# Side-chain replacements in a minibinder against a Chloroflexota ACT domain-containing protein

How can a binder cover greasy side chains without stranding the polar groups between them? This site, on an ACT domain-containing protein from unclassified Chloroflexota, mixes exposed hydrophobic residues with hydroxyls, amides and strand backbone that need hydrogen-bond partners once water is displaced. All structures and binding changes here came from a structure prediction model, and none was measured.

Target sequence: MAEVDDWITVAIIPPWGPNTIQRLWSKLNDAGIESSTYLDQETGRVLLRVHASEVRRAQEIAAQVGP

Starting binder: PSPAIRKILKRINEIVAIADRMPNAEEAFDELLDAASALIARIRSGEEGLSETEKKEHVMALLTIIASINIEKKNWLRRFKRMLASGDLSPFFN

Predicted structure:
């Protein structure tokens, strides 16, 4: 049971486009970092999120990929 | 976002929430990809009555949604393959 398992956003679309978000996902997956998308119905934005424990590693990878 | 985009977003979130208990999740994701693609086609053809600026914004949003569906589909397939490899299919029977 993941009772303290918070999701932290590492990429927001826009400015991340469809190709760059998929590339970020692939890089996170290669690093063993689980990620999931969250679709905000009110704004229409798509967020790519990771667990809070992975956020530093994920942010470093996101900075390398860039939007 | 338009009502059509909101409907697609709602359905994706519903499927993602139950995907690990849903053996046909791959088919459900594919149906959503088809729906998003069909909406793009209607927008590009002019059927939705959008300005050129609105067309570009809606198409970009839908392409991003398609990327999200593909990501969630791939995540689901990876988890499903893990279940098959471990022999533990209990999530589909609970």
């Amino acid at each position: 049971m993941a009772e303290v398992d918070d999701w932290i956003t590492v990429a927001i679309i826009p400015p991340w486009g469809p190709n760059t978000i998929q590339r970020l996902w692939s890089k996170l997956n290669d690093a063993g970092i689980e990620s999931s998308t969250y679709l905000d119905q009110e704004t229409g934005r798509v967020l790519l999120r990771v667990h809070a424990s992975e956020v530093r590693r994920a942010q470093e990878i996101a900075a390398q990929v860039g939007p | 976002p338009s009502p059509a985009i909101r409907k697609i977003l709602k359905r994706i979130n519903e499927i993602v929430a139950i995907a690990d208990r849903m053996p046909n999740a791959e088919e459900a994701f594919d149906e959503l990809l088809d729906a998003a693609s069909a909406l793009i086609a209607r927008i590009r053809s002019g059927e939705e009555g959008l300005s050129e600026t609105e067309k570009k914004e809606h198409v970009m949003a839908l392409l991003t949604i398609i990327a999200s569906i593909n990501i969630e589909k791939k995540n689901w397939l990876r988890r499903f393959k893990r279940m098959l490899a471990s022999g533990d299919l209990s999530p589909f029977f609970n």

The 94-residue binder faced the target with helix 1 (including positions 6–13) and helix 3 (including 60–80). Each mutant was built on the current lead, initially this starting design, and compared with it.

## Ile65→Lys/Ala67→Pro

Binder Ile65 rested on target Leu39, and Ala67 on target Pro18 and Gln22. My prediction was that the pair greatly weakened binding. No reliable complex emerged. Proline may have disrupted helix 3, and lysine is a poor partner for leucine.

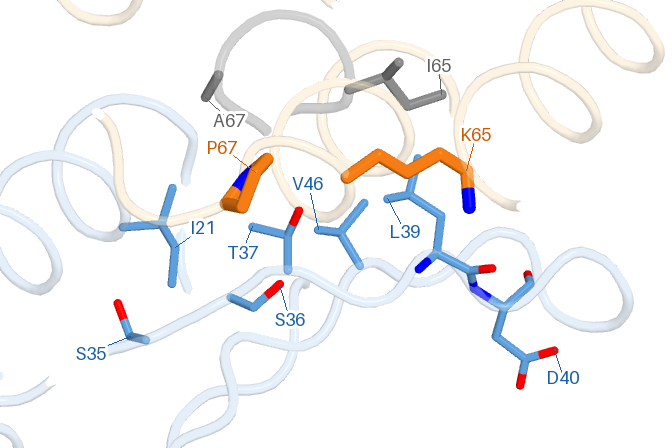
Ile65→Lys/Ala67→Pro overlaid on the earlier pose near target Thr37 and Leu39, with old side chains gray, new ones orange and target residues blue. Throughout, dashed lines are the polar contacts of just the one model drawn; some don't hold up in repeat predictions, and the text doesn't count them.

## Arg6→Asn/Ile71→Val

Binder Arg6 hydrogen-bonded to the target's Gln41 backbone, while Ile71 lay against target Gln22, Trp25 and Thr37. The predicted effect on the binder's hold was a loosening. Its placement became uncertain, perhaps because the shorter side chains could not reach their partners.

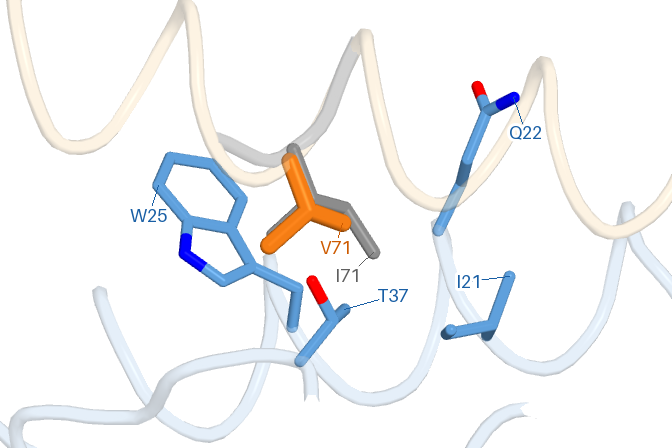
Ile71→Val beside target Gln22, Trp25 and Thr37.

## Asn13→Asp/Glu72→Phe

Binder Asn13 hydrogen-bonded to the target's Leu39 backbone, and Glu72 to target Ser36 and Thr37. Relative to the current lead, this mutant was predicted to bind far worse. It had no dependable pose. Aspartate lacks asparagine's donor group, and phenylalanine's ring forms no conventional hydrogen bonds, so the target strand may have lost partners.

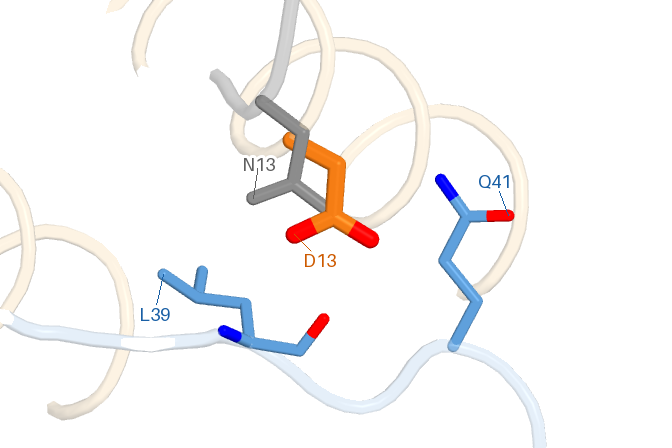
Asn13→Asp overlaid on the earlier pose near target Leu39 and Gln41.

## Thr64→Leu/Ile71→Trp

Binder Thr64 sat against target Ile13 and Val46, and Ile71 against target Gln22, Trp25 and Thr37. In this binder, the replacements sharply reduced predicted binding. The model could not place the mutant convincingly, possibly because the added bulk held helix 3 away.

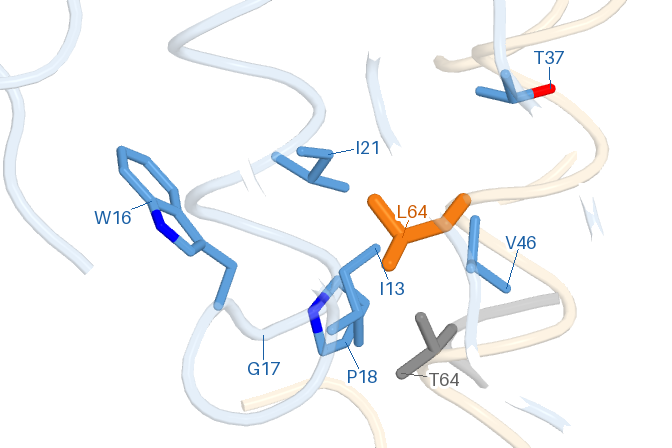
Thr64→Leu overlaid on the earlier pose near target Ile13 and Val46.

## Ser68→Asp/Ile71→Leu

Binder Ser68 hydrogen-bonded to target Thr37, which Ile71 also touched. I expected from the model that this pair weakened binding severely. No trustworthy pose remained. Burying aspartate's charge could be costly, and leucine branches differently from isoleucine.

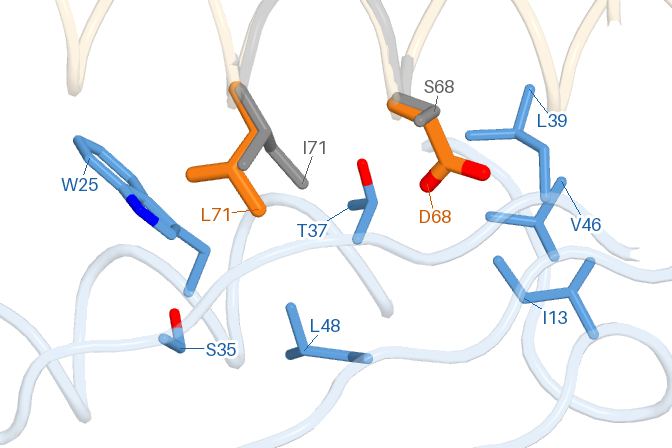
Ser68→Asp/Ile71→Leu overlaid on the earlier pose near target Trp25, Thr37 and Leu39.

## Leu9→Val/Ile71→Tyr

Binder Leu9 contacted target Leu39 and Gln41, and Ile71 met the target's helix at Gln22 and Trp25. The computed hold became much looser. The arrangement was unresolved, but valine may have left a gap while tyrosine crowded its neighbors.

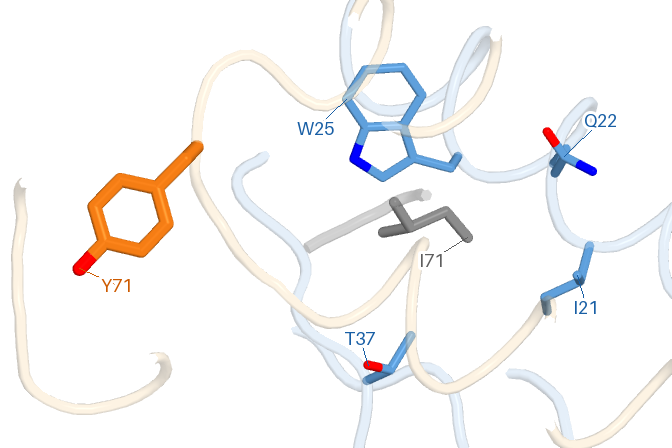
Ile71→Tyr overlaid on the earlier pose near target Gln22 and Trp25.

## Ala61→Ser/Ser68→Thr

Binder Ala61 had no consistent target contact, whereas Ser68 touched and hydrogen-bonded to target Thr37. Against the current lead, the mutant was predicted to bind far better, and it took over that role.

Ser61 made no consistent contact either. Thr68 still leaned on target Thr37 without the hydrogen bond, and binder Glu72 lost its bond to target Ser36. Threonine's extra methyl may have improved the fit, but the contacts did not explain the gain.

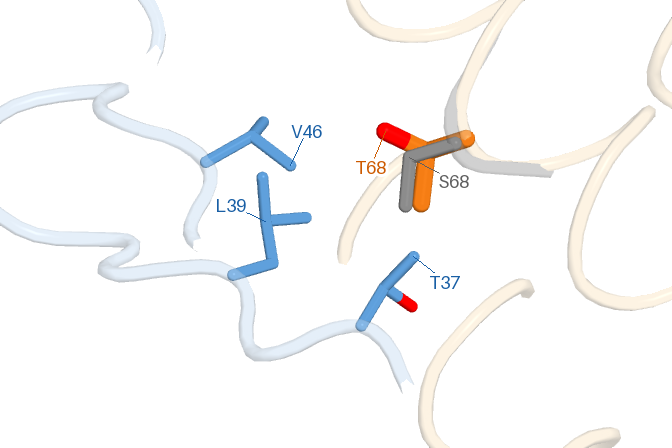
Ser68→Thr beside target Thr37, Leu39 and Val46.

## Ala67→Val/Asn75→Leu

Binder Ala67 nestled against target Pro18 and Gln22, while Asn75 hydrogen-bonded to the target's Trp25 and Ser35 backbone. These replacements cut modelled binding steeply. No clear pose survived. Valine may have been too wide, and leucine's side chain cannot hydrogen-bond.

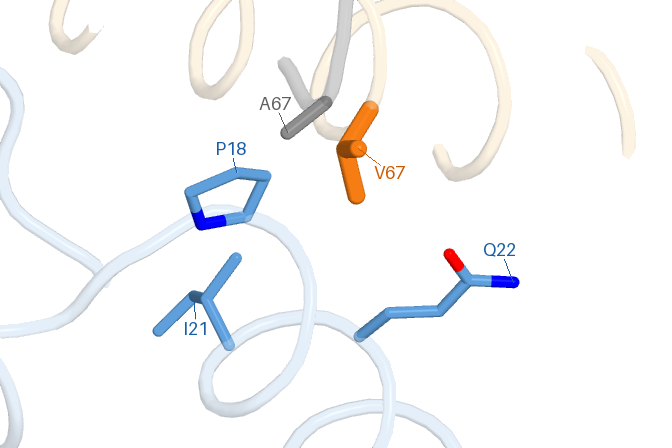
Ala67→Val beside target Pro18, Ile21 and Gln22.

## Ile71→Met/Glu72→Asp

Binder Ile71 touched target Ile21, Gln22, Trp25 and Thr37, and Glu72 hydrogen-bonded to that threonine's side chain and backbone. My prediction was much weaker binding. The complex was poorly defined. Aspartate may have fallen short of the strand, and flexible methionine may have fitted less snugly.

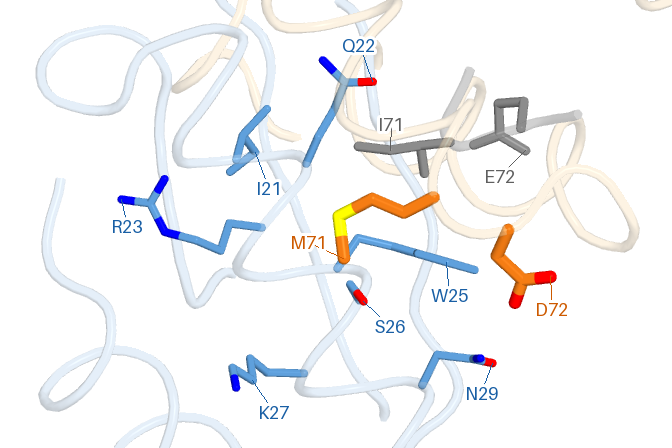
Ile71→Met/Glu72→Asp overlaid on the earlier pose near target Ile21, Gln22 and Trp25.

## Arg6→Lys/Leu9→Met

In the current lead, binder Arg6 had no persistent contact, and Leu9 touched target Leu39 and Gln41. The predicted hold grew much tighter, and both replacements were carried forward.

Lys6 lay along target Gln41 and formed a salt bridge with target Glu42. Met9 kept leucine's partners and added target Asp40 and Gly44. Its longer, unbranched chain plausibly followed the target's turn better, though either replacement could have contributed.

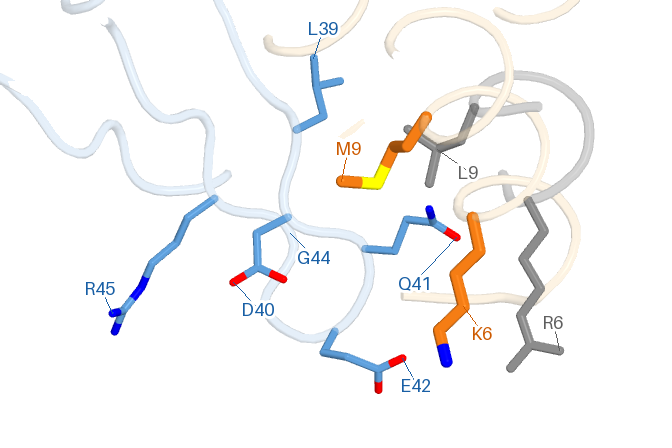
Arg6→Lys/Leu9→Met beside target Leu39, Gln41, Glu42 and Gly44.

## Ile65→Val/Asn75→Gln

Binder Ile65 now only grazed target Leu39, while Asn75 bonded to the target's Trp25 and Ser35 backbone. Compared with the current lead, the mutant probably bound worse, by prediction.

Val65 stayed marginal. Gln75 kept both bonds and added one to target Ser35, but binder Arg82 lost a salt bridge with target Glu34. The longer amide may have shifted this end of the helix.

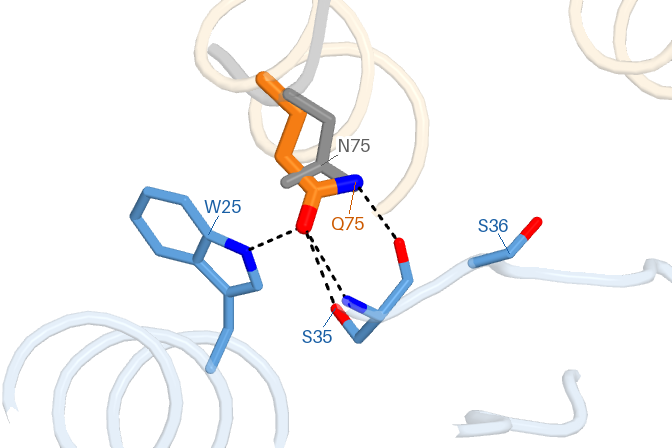
Asn75→Gln beside target Trp25 and Ser35.

## Ser61→Thr/Glu72→Phe

Binder Ser61 by now shared a backbone hydrogen bond with target Pro15, and Glu72 bonded to target Thr37. Here the pair greatly reduced predicted binding. No credible pose was found. A second loss involving Phe72 suggested, without proving, that the carboxylate mattered.

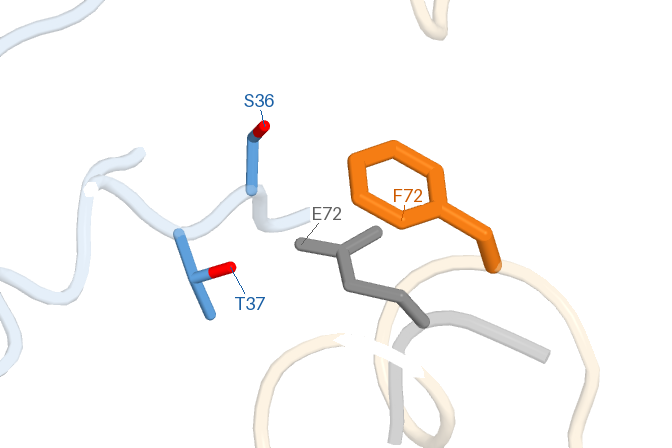
Glu72→Phe overlaid on the earlier pose near target Ser36 and Thr37.

## Ile12→Met/Thr68→Tyr

Binder Ile12 and Thr68 both touched target Leu39, with Thr68 also meeting target Thr37. My reading of the model was that binding weakened drastically. The binder's position was uncertain, perhaps because a ring could not fit where serine and threonine had.

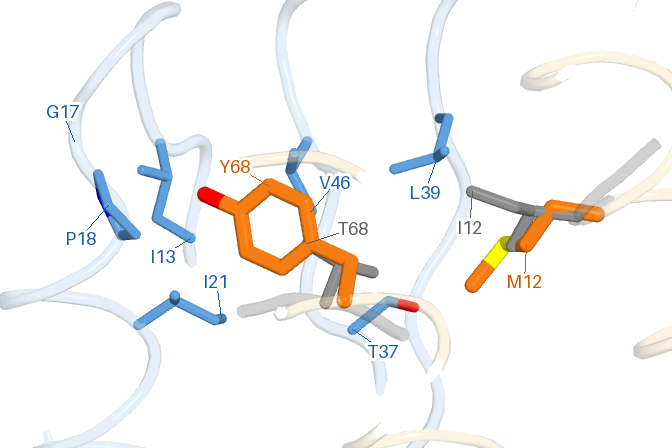
Ile12→Met/Thr68→Tyr near target Thr37, Leu39 and Val46.

## Lys6→Arg/Phe80→Leu

Binder Lys6 contacted target Gln41 and Glu42, while Phe80 had no regular target partner. The computed hold was neither appreciably tighter nor looser, so the current lead stayed.

Arg6 only brushed target Gln41, and Leu80 remained uninvolved. The salt bridge thus seemed dispensable, hinting that Met9 supplied more of the earlier gain.

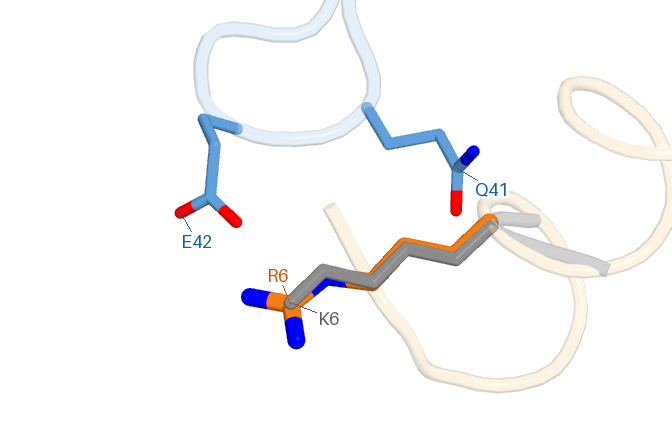
Lys6→Arg beside target Gln41 and Glu42.

## Lys10→His/Leu63→Ile

Binder Lys10 rested on target Gln41, and Leu63 on target Pro18. Relative to the current lead, this mutant was predicted to bind better, and it became the new lead.

Both new residues kept those partners. Binder Thr64 regained contact with target Ile13 and Val46, and Thr68 reached that valine, although Ser61's backbone bond disappeared. Helix 3 may have settled more closely on the hydrophobic patch.

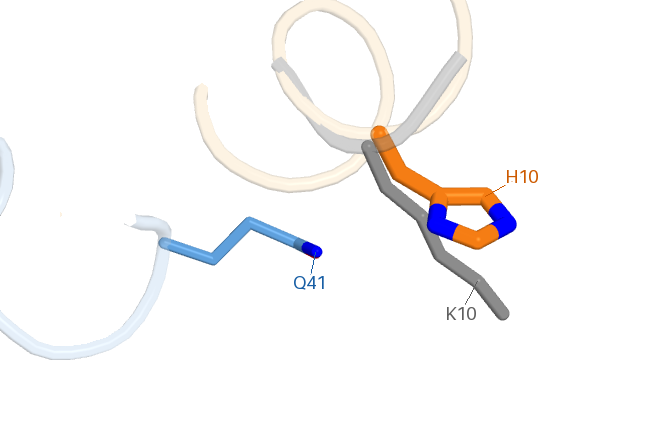
Lys10→His beside target Gln41.

## Lys6→Glu/Asn13→His

Binder Lys6 now just skimmed target Gln41, while Asn13 touched target Tyr38 and Leu39 and bonded to the latter's backbone. In this binder, the replacements lowered modelled binding substantially.

Glu6 remained peripheral. His13 kept the bond but packed against target Gln41 instead, which binder His10 no longer touched. The ring may have displaced neighbors, and target Glu42 may have repelled Glu6.

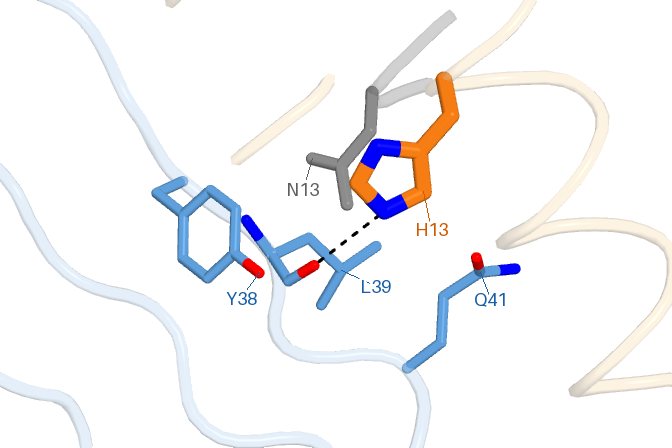
Asn13→His beside target Tyr38, Leu39 and Gln41.

## Pro1→Arg/Arg79→Lys

Binder Pro1 sat on target Gly44, and Arg79 formed a salt bridge with target Glu34. I predicted from the model that this pair weakened binding greatly.

Arg1 made only glancing contacts with target Gln41, Glu42 and Thr43, and Lys79 had no stable partner. Keeping the charge did not preserve the bridge, possibly because lysine is shorter.

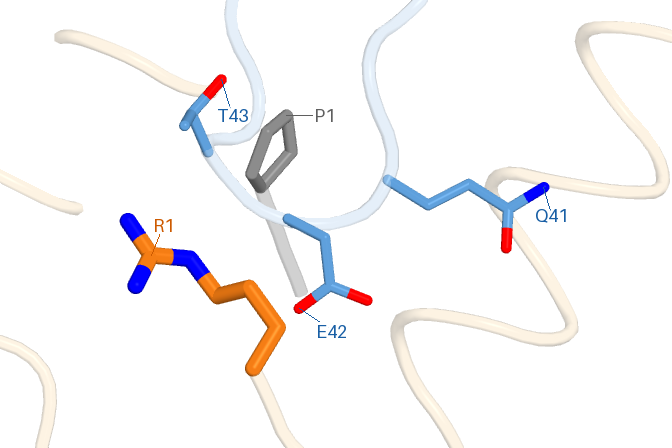
Pro1→Arg near target Gln41, Glu42 and Thr43, with the old binder overlaid on the new pose.

## Met9→Ile/Pro91→Lys

Binder Met9 spanned target Leu39, Gln41 and Gly44, whereas Pro91, in helix 4, had no lasting target contact. The predicted effect was a looser hold.

Lys91 gained no partner, and Ile9 no longer reached target Gly44. This again suggested that methionine's length was useful.

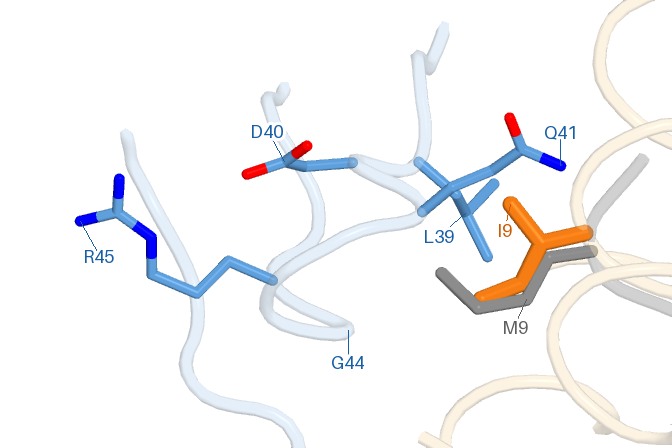
Met9→Ile beside target Leu39, Gln41 and Gly44.

## Met9→Lys/Ile71→Leu

Binder Met9 covered target Leu39, Gln41 and Gly44, and Ile71 contacted target Ile21, Gln22 and Trp25. Next to the current lead, the mutant was predicted to bind far worse. It lacked a convincing pose. Lysine offered length but may have brought charge too near target Leu39, and leucine may again have fitted poorly.

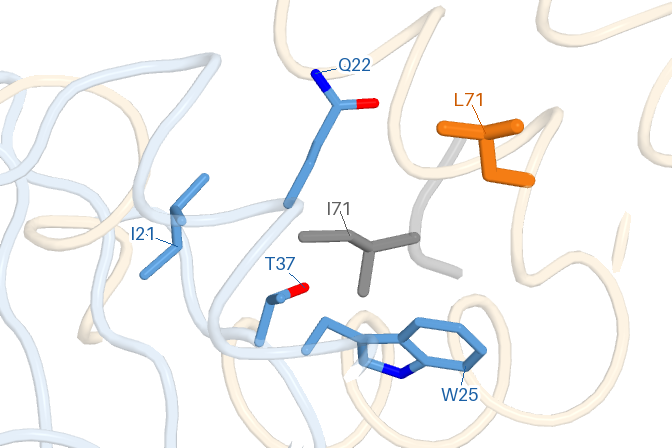
Ile71→Leu overlaid on the earlier pose near target Ile21, Gln22 and Trp25.

## What this target wants from a binder

The best design carried Arg6→Lys/Leu9→Met/Lys10→His/Ala61→Ser/Leu63→Ile/Ser68→Thr. It had a confidently modelled interface and was predicted to bind far better than the start.

Final binder: PSPAIKKIMHRINEIVAIADRMPNAEEAFDELLDAASALIARIRSGEEGLSETEKKEHVMSLITIIATINIEKKNWLRRFKRMLASGDLSPFFN

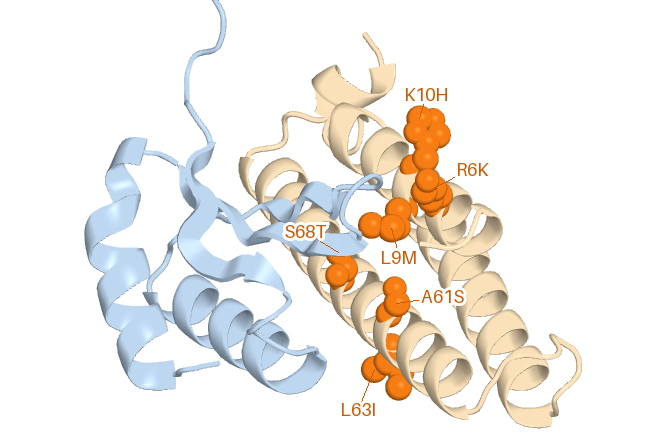
The whole final complex, with the target pale blue, the binder pale orange and side chains differing from the start as orange spheres.

Because replacements came in pairs, single-position preferences remain inferences. The predictions favored long, uncharged binder Met9 across target Leu39, Gln41 and Gly44, supported by Pro1, His10 and Ile12. On helix 3, they favored compact Thr64, Ala67 and Thr68 over the target's Ile13, Pro18, Thr37 and Val46, flanked by hydrophobic Ile63 and Ile71. Every mutant that replaced Ile71 fared worse.

They also favored polar side chains of the right length: binder Asn13 for the target's Leu39 backbone, Glu72 for target Thr37, Asn75 for target Trp25 and Ser35, and Arg79 for target Glu34. They disfavored bulk at binder positions 64, 67, 68 and 71, proline within helix 3, charges against the hydrophobic patch, and hydrocarbon in place of hydrogen-bonding groups.